# Fitting a nanobody to a DinB-like protein

The target is a DinB-like domain-containing protein from Bacillota, possibly one domain of a longer chain. Its site spans several helices and two loop stretches, one rich in lysine and arginine and the other carrying an aspartate between two prolines.

Target sequence: MKSNSMAHHFHTLQEQRSHYLPCIHSLSQEQLWHPEKEGKWSIGEHFYHLYLILKMLKTATKFSLLLTPYAKMRRNKPFATEIHDIYEEYKNKKGRGMRAPGILVPPSKIRFTLSSDEIEQLLVNETSTMQELVKNIEEDIAGHIVFPDPLAHYPNLIQSIQLLAIHEKHHFRIMTEQYNRLITSSEVLI

Starting nanobody: QVQLVESGGGLVQPGGSLRLSCAASGFTFFFYVDNWVRQPPGKGLEWVSGILNILGTTTYADSVEGRFTIIRDNDKKMVYLQMTSLKTEDTAVYYCARESYSLYFSGLYGEWVEGQGTQVTVSS

In silico complex, binder last:
Amino acid sequence: MKSNSMAHHFHTLQEQRSHYLPCIHSLSQEQLWHPEKEGKWSIGEHFYHLYLILKMLKTATKFSLLLTPYAKMRRNKPFATEIHDIYEEYKNKKGRGMRAPGILVPPSKIRFTLSSDEIEQLLVNETSTMQELVKNIEEDIAGHIVFPDPLAHYPNLIQSIQLLAIHEKHHFRIMTEQYNRLITSSEVLI
Amino acid sequence: QVQLVESGGGLVQPGGSLRLSCAASGFTFFFYVDNWVRQPPGKGLEWVSGILNILGTTTYADSVEGRFTIIRDNDKKMVYLQMTSLKTEDTAVYYCARESYSLYFSGLYGEWVEGQGTQVTVSS
Repeated sequence: MKSNSMAHHFHTLQEQRSHYLPCIHSLSQEQLWHPEKEGKWSIGEHFYHLYLILKMLKTATKFSLLLTPYAKMRRNKPFATEIHDIYEEYKNKKGRGMRAPGILVPPSKIRFTLSSDEIEQLLVNETSTMQELVKNIEEDIAGHIVFPDPLAHYPNLIQSIQLLAIHEKHHFRIMTEQYNRLITSSEVLI
Repeated sequence: QVQLVESGGGLVQPGGSLRLSCAASGFTFFFYVDNWVRQPPGKGLEWVSGILNILGTTTYADSVEGRFTIIRDNDKKMVYLQMTSLKTEDTAVYYCARESYSLYFSGLYGEWVEGQGTQVTVSS
């Protein structure tokens, strides 16, 4: 990886997965896909969602690489390599009443067919291809490839990898809370 | 700010076909879903179909699946709804709507913009 900052953010991402995934892998298939109430996602849906977001970021990055000539023109200008935890920024803000698009949740037909190991393999494979996509982009170019996402403060490519780690940690914390509820329920084995 | 303009509505017989068009212009978020929604006479809005811009994934309401196809042309900035095997219950004003969202706030924030609508009437 030519960018040391991107390499660091990918390392953070992988360290987080090593921390959070063991308890998820201990779930039975039924527990993994156990429906939540009031339209909330199951643990399996949260986990598959991480794969979908990475896939979408990778596709968006392919389009944003068309901005490389412009980024090269700006390479001598300052750029950020980090971003704050945007979920801490917004944690007390009431969400807007937009419905979650069903497209960002796995299709119902794949529920009960994927194990947690299979979902992890999809995520790892997609992470590998994302690393290959960006491995030769120099840091002072990557810092000027900008995504038009105003809620994430128009992140550059380097910050977008950190945001991927921030986003995954947010969902892992939700999944862990759901895991803890499942293991304390009188309806759950063990 | 995005603007959406629908066209292609009209009168068609049951079993017929019609193609609706939606022209998009202006600025939008990097991530969005383009939707068709409809309002039958005297009823509320009913979601018909959606297409995710970044992955091209399509979804359909059960009542139209297999009969309607949502199509996007990025070069022309157009979204289409190809309707076939039309029924009298498909009679409605059809709206094109864009749901724009932040990738990292999936389900928490977005904007909904819709056009003026186009009338589809299915009658013998």

All structures and outcomes here come from computation, so every statement about binding is a prediction rather than a measurement. Numbering runs sequentially along each chain, without an antibody scheme, and changes always refer to the binder.

## The central contacts and their surroundings

How does G50M/S102R affect affinity? Predicted affinity falls sharply from the starting design, and no reliable pose emerges. Binder G50 only grazed target I103, while binder S102 hydrogen-bonded to target D149 and rested against L151. Both replacements are much larger and may crowd the interface, but their effects cannot be separated.

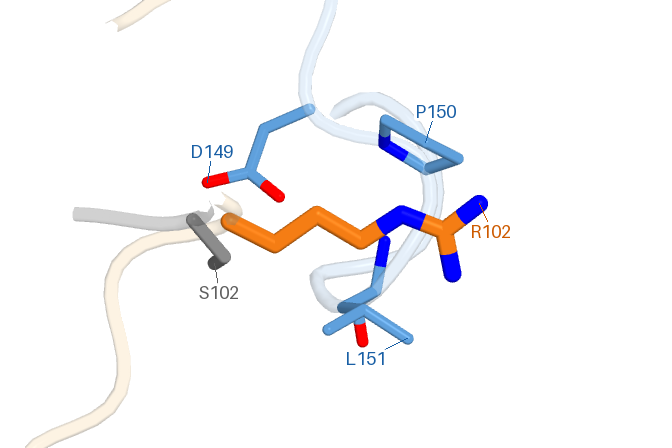
S102R is overlaid on the earlier pose near target D149, P150 and L151, with the old side chain gray, the new one orange and the target's residues blue. Dashes in these pictures mark polar contacts in a single prediction; the text follows the consensus of the predictions, so the two can differ.

What does S102G/Y104D do to the interaction? Nothing notable is predicted, so the starting design stays. Glycine gives up the hydrogen bond to target D149. Aspartate loses the tyrosine's hydrogen bonds to target Y87 and S160 and lies against I86 and L163. The pose shifts, and new contacts elsewhere, including binder F27 on target P150, may compensate.

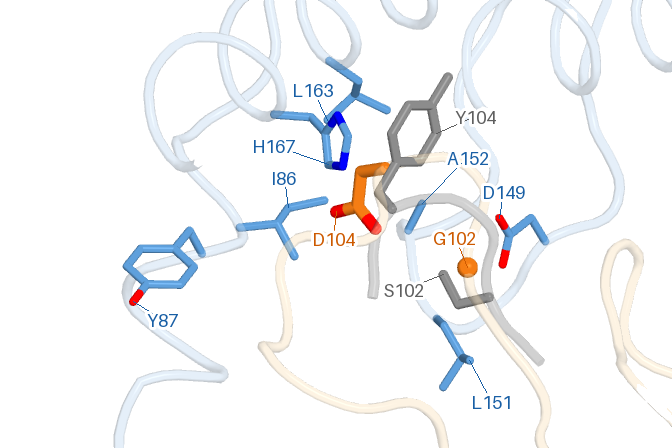
S102G/Y104D is shown with target I86, Y87, D149, L151 and L163.

Is L52I/G107Y likely to strengthen binding? No, it is predicted to be neutral and is not kept. Isoleucine retains the leucine's contacts with target M56 and I103 and adds L104. Tyrosine settles against target M98 and R99, on a loop the glycine hardly reached. Extra contacts need not make a better design.

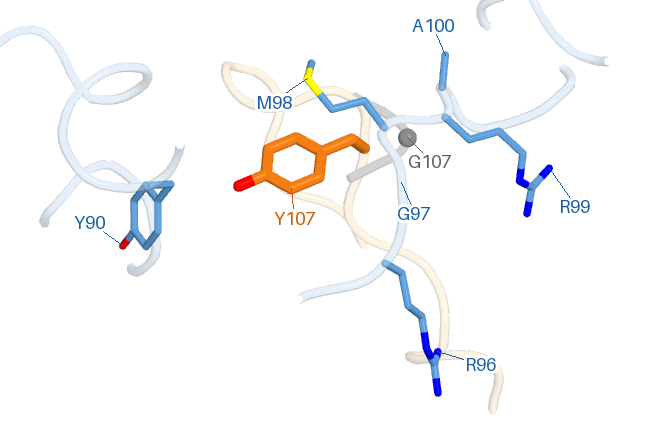
G107Y is shown beside target M98, R99 and A100.

Does the V33L mutant gain or lose affinity against the best design so far? It loses predicted affinity, and its pose is uncertain. The valine lay against target I103. Leucine is also hydrophobic but is longer and branches farther out, which suggests that shape matters here.

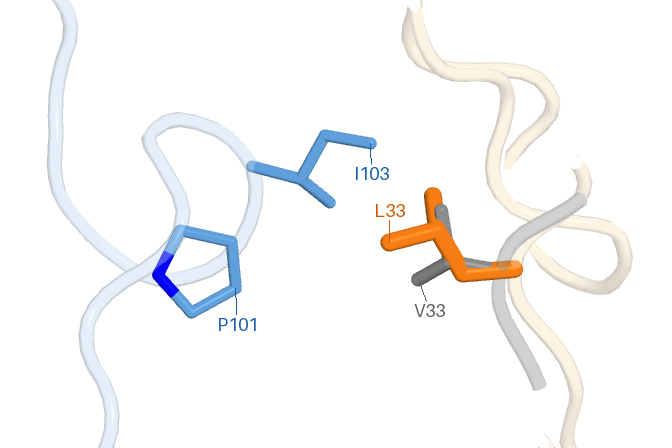
V33L is shown with target P101 and I103.

What effect does S102Y have on affinity? Computed affinity drops steeply, with no dependable pose. This lone change replaces the small serine beside target D149 and L151 with an aromatic ring. Since glycine was tolerated in an earlier pair, excess bulk is a likelier cause than the loss of a hydrogen bond.

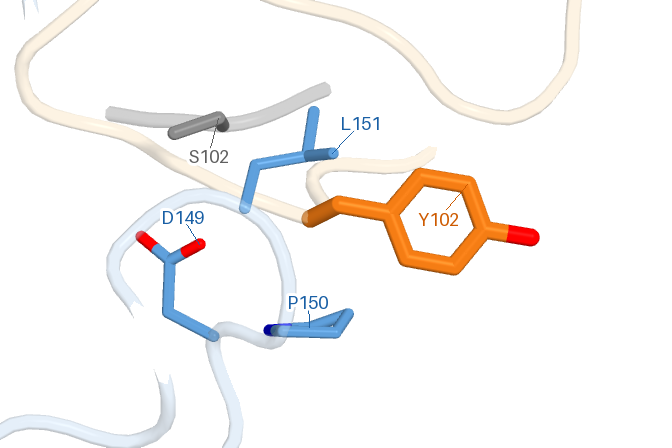
S102Y is shown with target D149, P150 and L151.

What happens to the interaction with L103K? It loosens greatly in the model, and the binder cannot be placed with confidence. The leucine nestled among target I53, M56 and L57, with its backbone hydrogen-bonded to D149. Burying a charged lysine in that hydrophobic patch is probably costly.

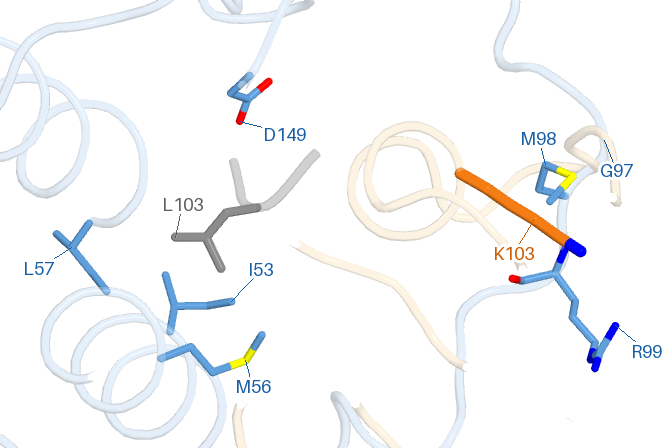
L103K is overlaid on the earlier pose with target I53, M56, L57 and D149.

Is I54G/S102Y likely to improve binding? No, it is expected to weaken it severely, again without a trustworthy pose. Glycine removes the side chain that covered target M56, T59 and A60. However, S102Y is already very damaging alone, so this mutant says little about binder position 54.

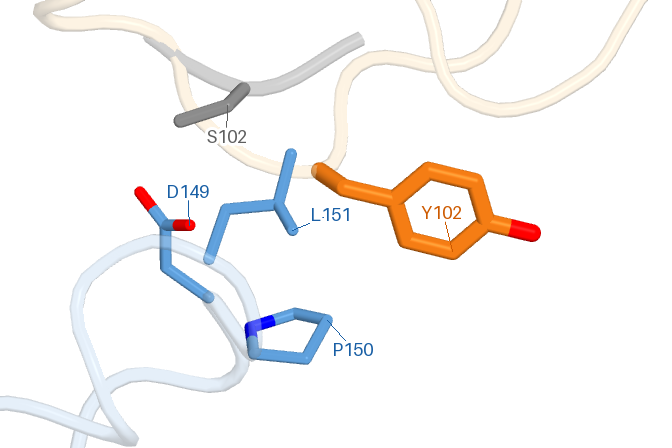
S102Y, from I54G/S102Y, is shown near target D149, P150 and L151.

## The basic loop and nearby helices

Does G110S gain or lose affinity relative to the starting design, still the best so far? It gains predicted affinity and is carried forward. The glycine had no steady partner, whereas serine brushes target G95 and R96. The pose shifts, bringing binder Y109 against target Y90. Such light contact hardly explains the gain, so serine may act by restricting the binder loop's shape.

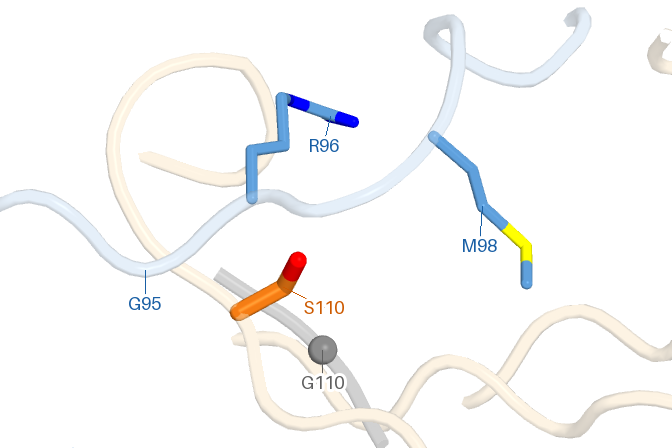
G110S is shown with target G95, R96 and M98.

How does adding F29Q/F105L affect affinity? Modelled affinity increases, making this the best design so far. Glutamine only skims target P150, where the phenylalanine sat firmly. Leucine keeps target I86 and Y90 but releases Y87 and L151. Meanwhile, target R96 gains a backbone hydrogen bond with binder S110 and a salt bridge with binder E111. These polar links may explain the gain, though neither change can be credited alone.

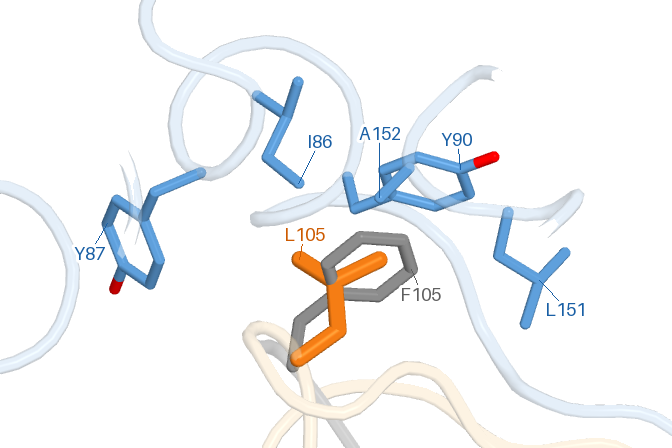
F105L is shown with target I86, Y87, Y90 and L151.

What does L103Q/Y104S do to the interaction? It is predicted to loosen it drastically, leaving no credible pose. Glutamine puts a polar group where leucine met target I53, M56 and L57. Serine removes the ring that lay along target L163, L164 and H167 while the tyrosine hydrogen-bonded to the S160 backbone. The result echoes L103K, although either change could contribute.

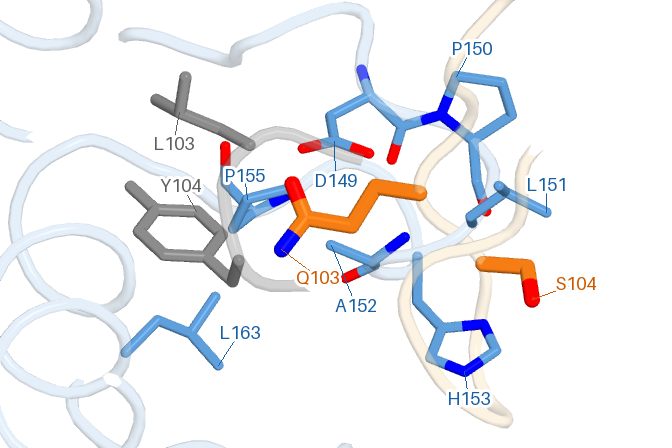
L103Q/Y104S is overlaid on the earlier pose near target D149, L151, A152 and L163.

Is Y101F/Y104P likely to strengthen binding? No, the prediction is neutral, and the pair is set aside. Phenylalanine preserves the contacts with target M56 and L104. Proline touches target I86 and L163 but loses the hydrogen bond to S160. New backbone hydrogen bonds from binder S106 to target H49 and H167 may offset that loss.

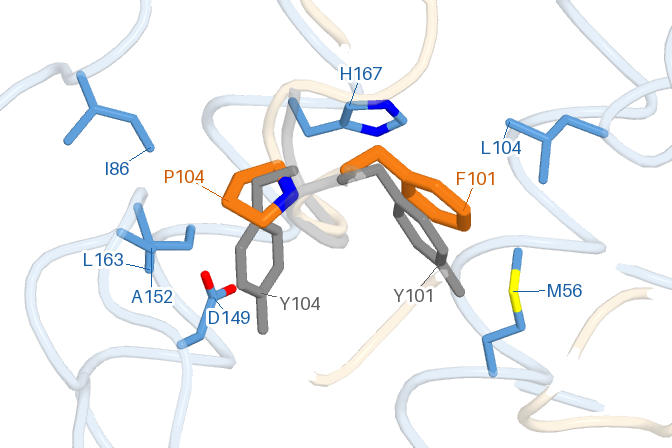
Y101F/Y104P is shown with target M56, I86, L104, L163 and H167.

Does the Y101F/G107D mutant gain or lose affinity? It gains computed affinity and becomes the best design so far. Phenylalanine stays on target M56 but leaves L104. Where glycine scarcely met target W41, aspartate fits against W41, Y87 and H171, hydrogen-bonding to the latter two. A carboxylate suits these donors, making G107D the likelier contributor, though it is not tested alone.

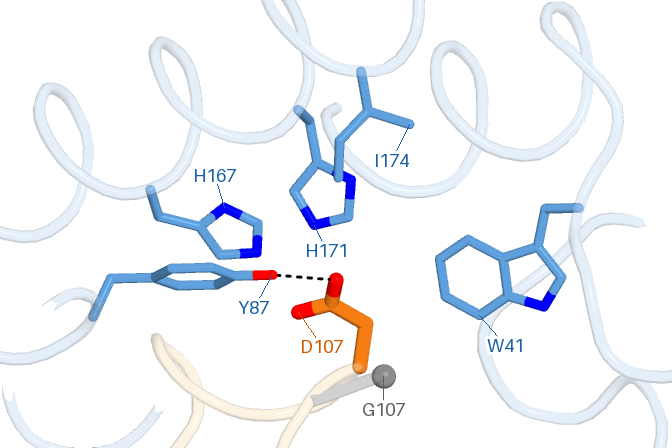
G107D is shown with target W41, Y87 and H171.

## The hydrophobic flank and loop contacts

What is the effect of T59I on affinity? No discernible effect is predicted, and threonine stays. Both side chains lean on target I103, so extra hydrophobicity seems to offer little here, even with new contacts from binder V33 and E99 to target A100.

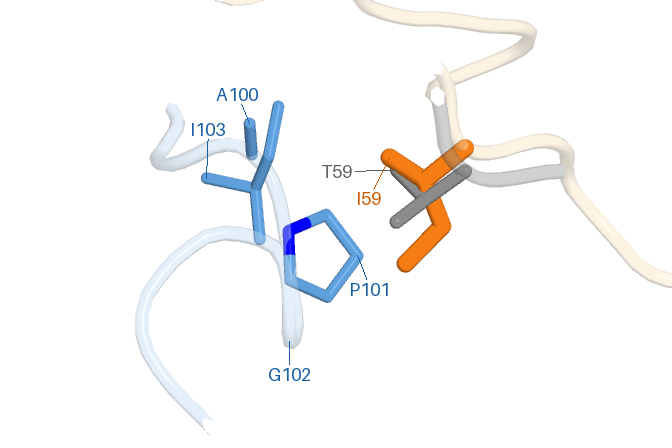
T59I is shown with target A100, P101, G102 and I103.

What does L52Y/S102E do to the interaction? It loosens the modelled interaction greatly. Tyrosine loses the leucine's close fit against target M56 and I103. Glutamate replaces the serine's hydrogen bond with a negative charge beside target D149. Repulsion and bulk plausibly both hurt, although L52Y may share the blame.

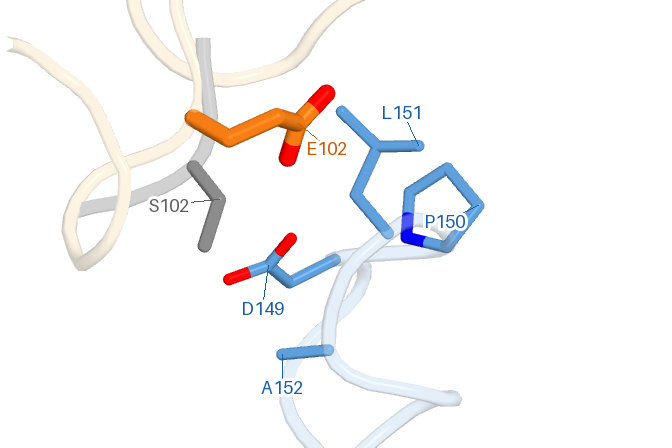
S102E is shown with target D149, P150, L151 and A152.

Is L105W/S110E likely to strengthen binding? No, it is predicted to weaken it. Tryptophan keeps target I86, Y87 and Y90 and adds L151 and A152, while glutamate turns a faint contact with target R99 into a salt bridge. Yet binder Y104, L108 and Y109 lose their packing against target S160, Y90 and G95, respectively. The larger residues may displace their neighbors.

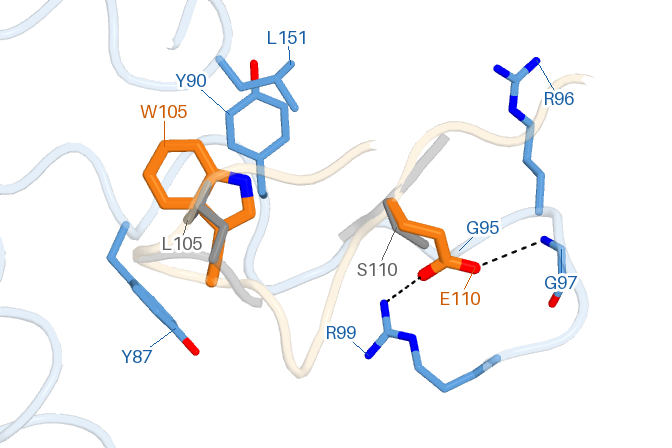
L105W/S110E is shown with target Y87, Y90, G95, R99 and L151.

## The whole interface

The best design overall carries F29Q/Y101F/F105L/G107D/G110S. It is predicted to bind far better than the starting nanobody, with a confidently modelled interface.

Final sequence: QVQLVESGGGLVQPGGSLRLSCAASGFTQFFYVDNWVRQPPGKGLEWVSGILNILGTTTYADSVEGRFTIIRDNDKKMVYLQMTSLKTEDTAVYYCARESFSLYLSDLYSEWVEGQGTQVTVSS

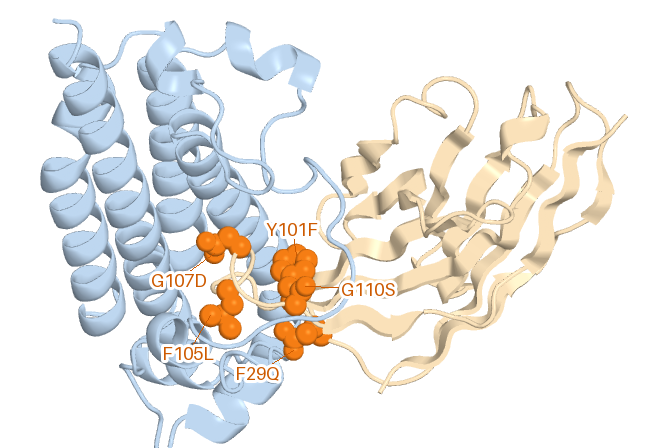
The final complex shows the target in pale blue and the binder in pale orange, with side chains that differ from the start as orange spheres.

The predictions favor hydrophobic cover for the target helix around M56, supplied by binder F31, L52, I54, L55, F101 and L103. Target I103 is met by binder V33 and L52, with valine preferred over leucine at 33. Beside target D149, binder position 102 should stay small.

Farther along the binder loop, the favored combination has leucine at 105 against target I86, Y87 and Y90, aspartate at 107 hydrogen-bonding to target Y87 and H171, and serine at 110 near the basic loop. Binder positions 59 and 104 appear more forgiving, although 104 is changed only in pairs.

The predictions argue against bulky residues of any charge at binder position 102, lysine and probably other polar residues at 103, and larger side chains whose new contacts come at their neighbors' expense.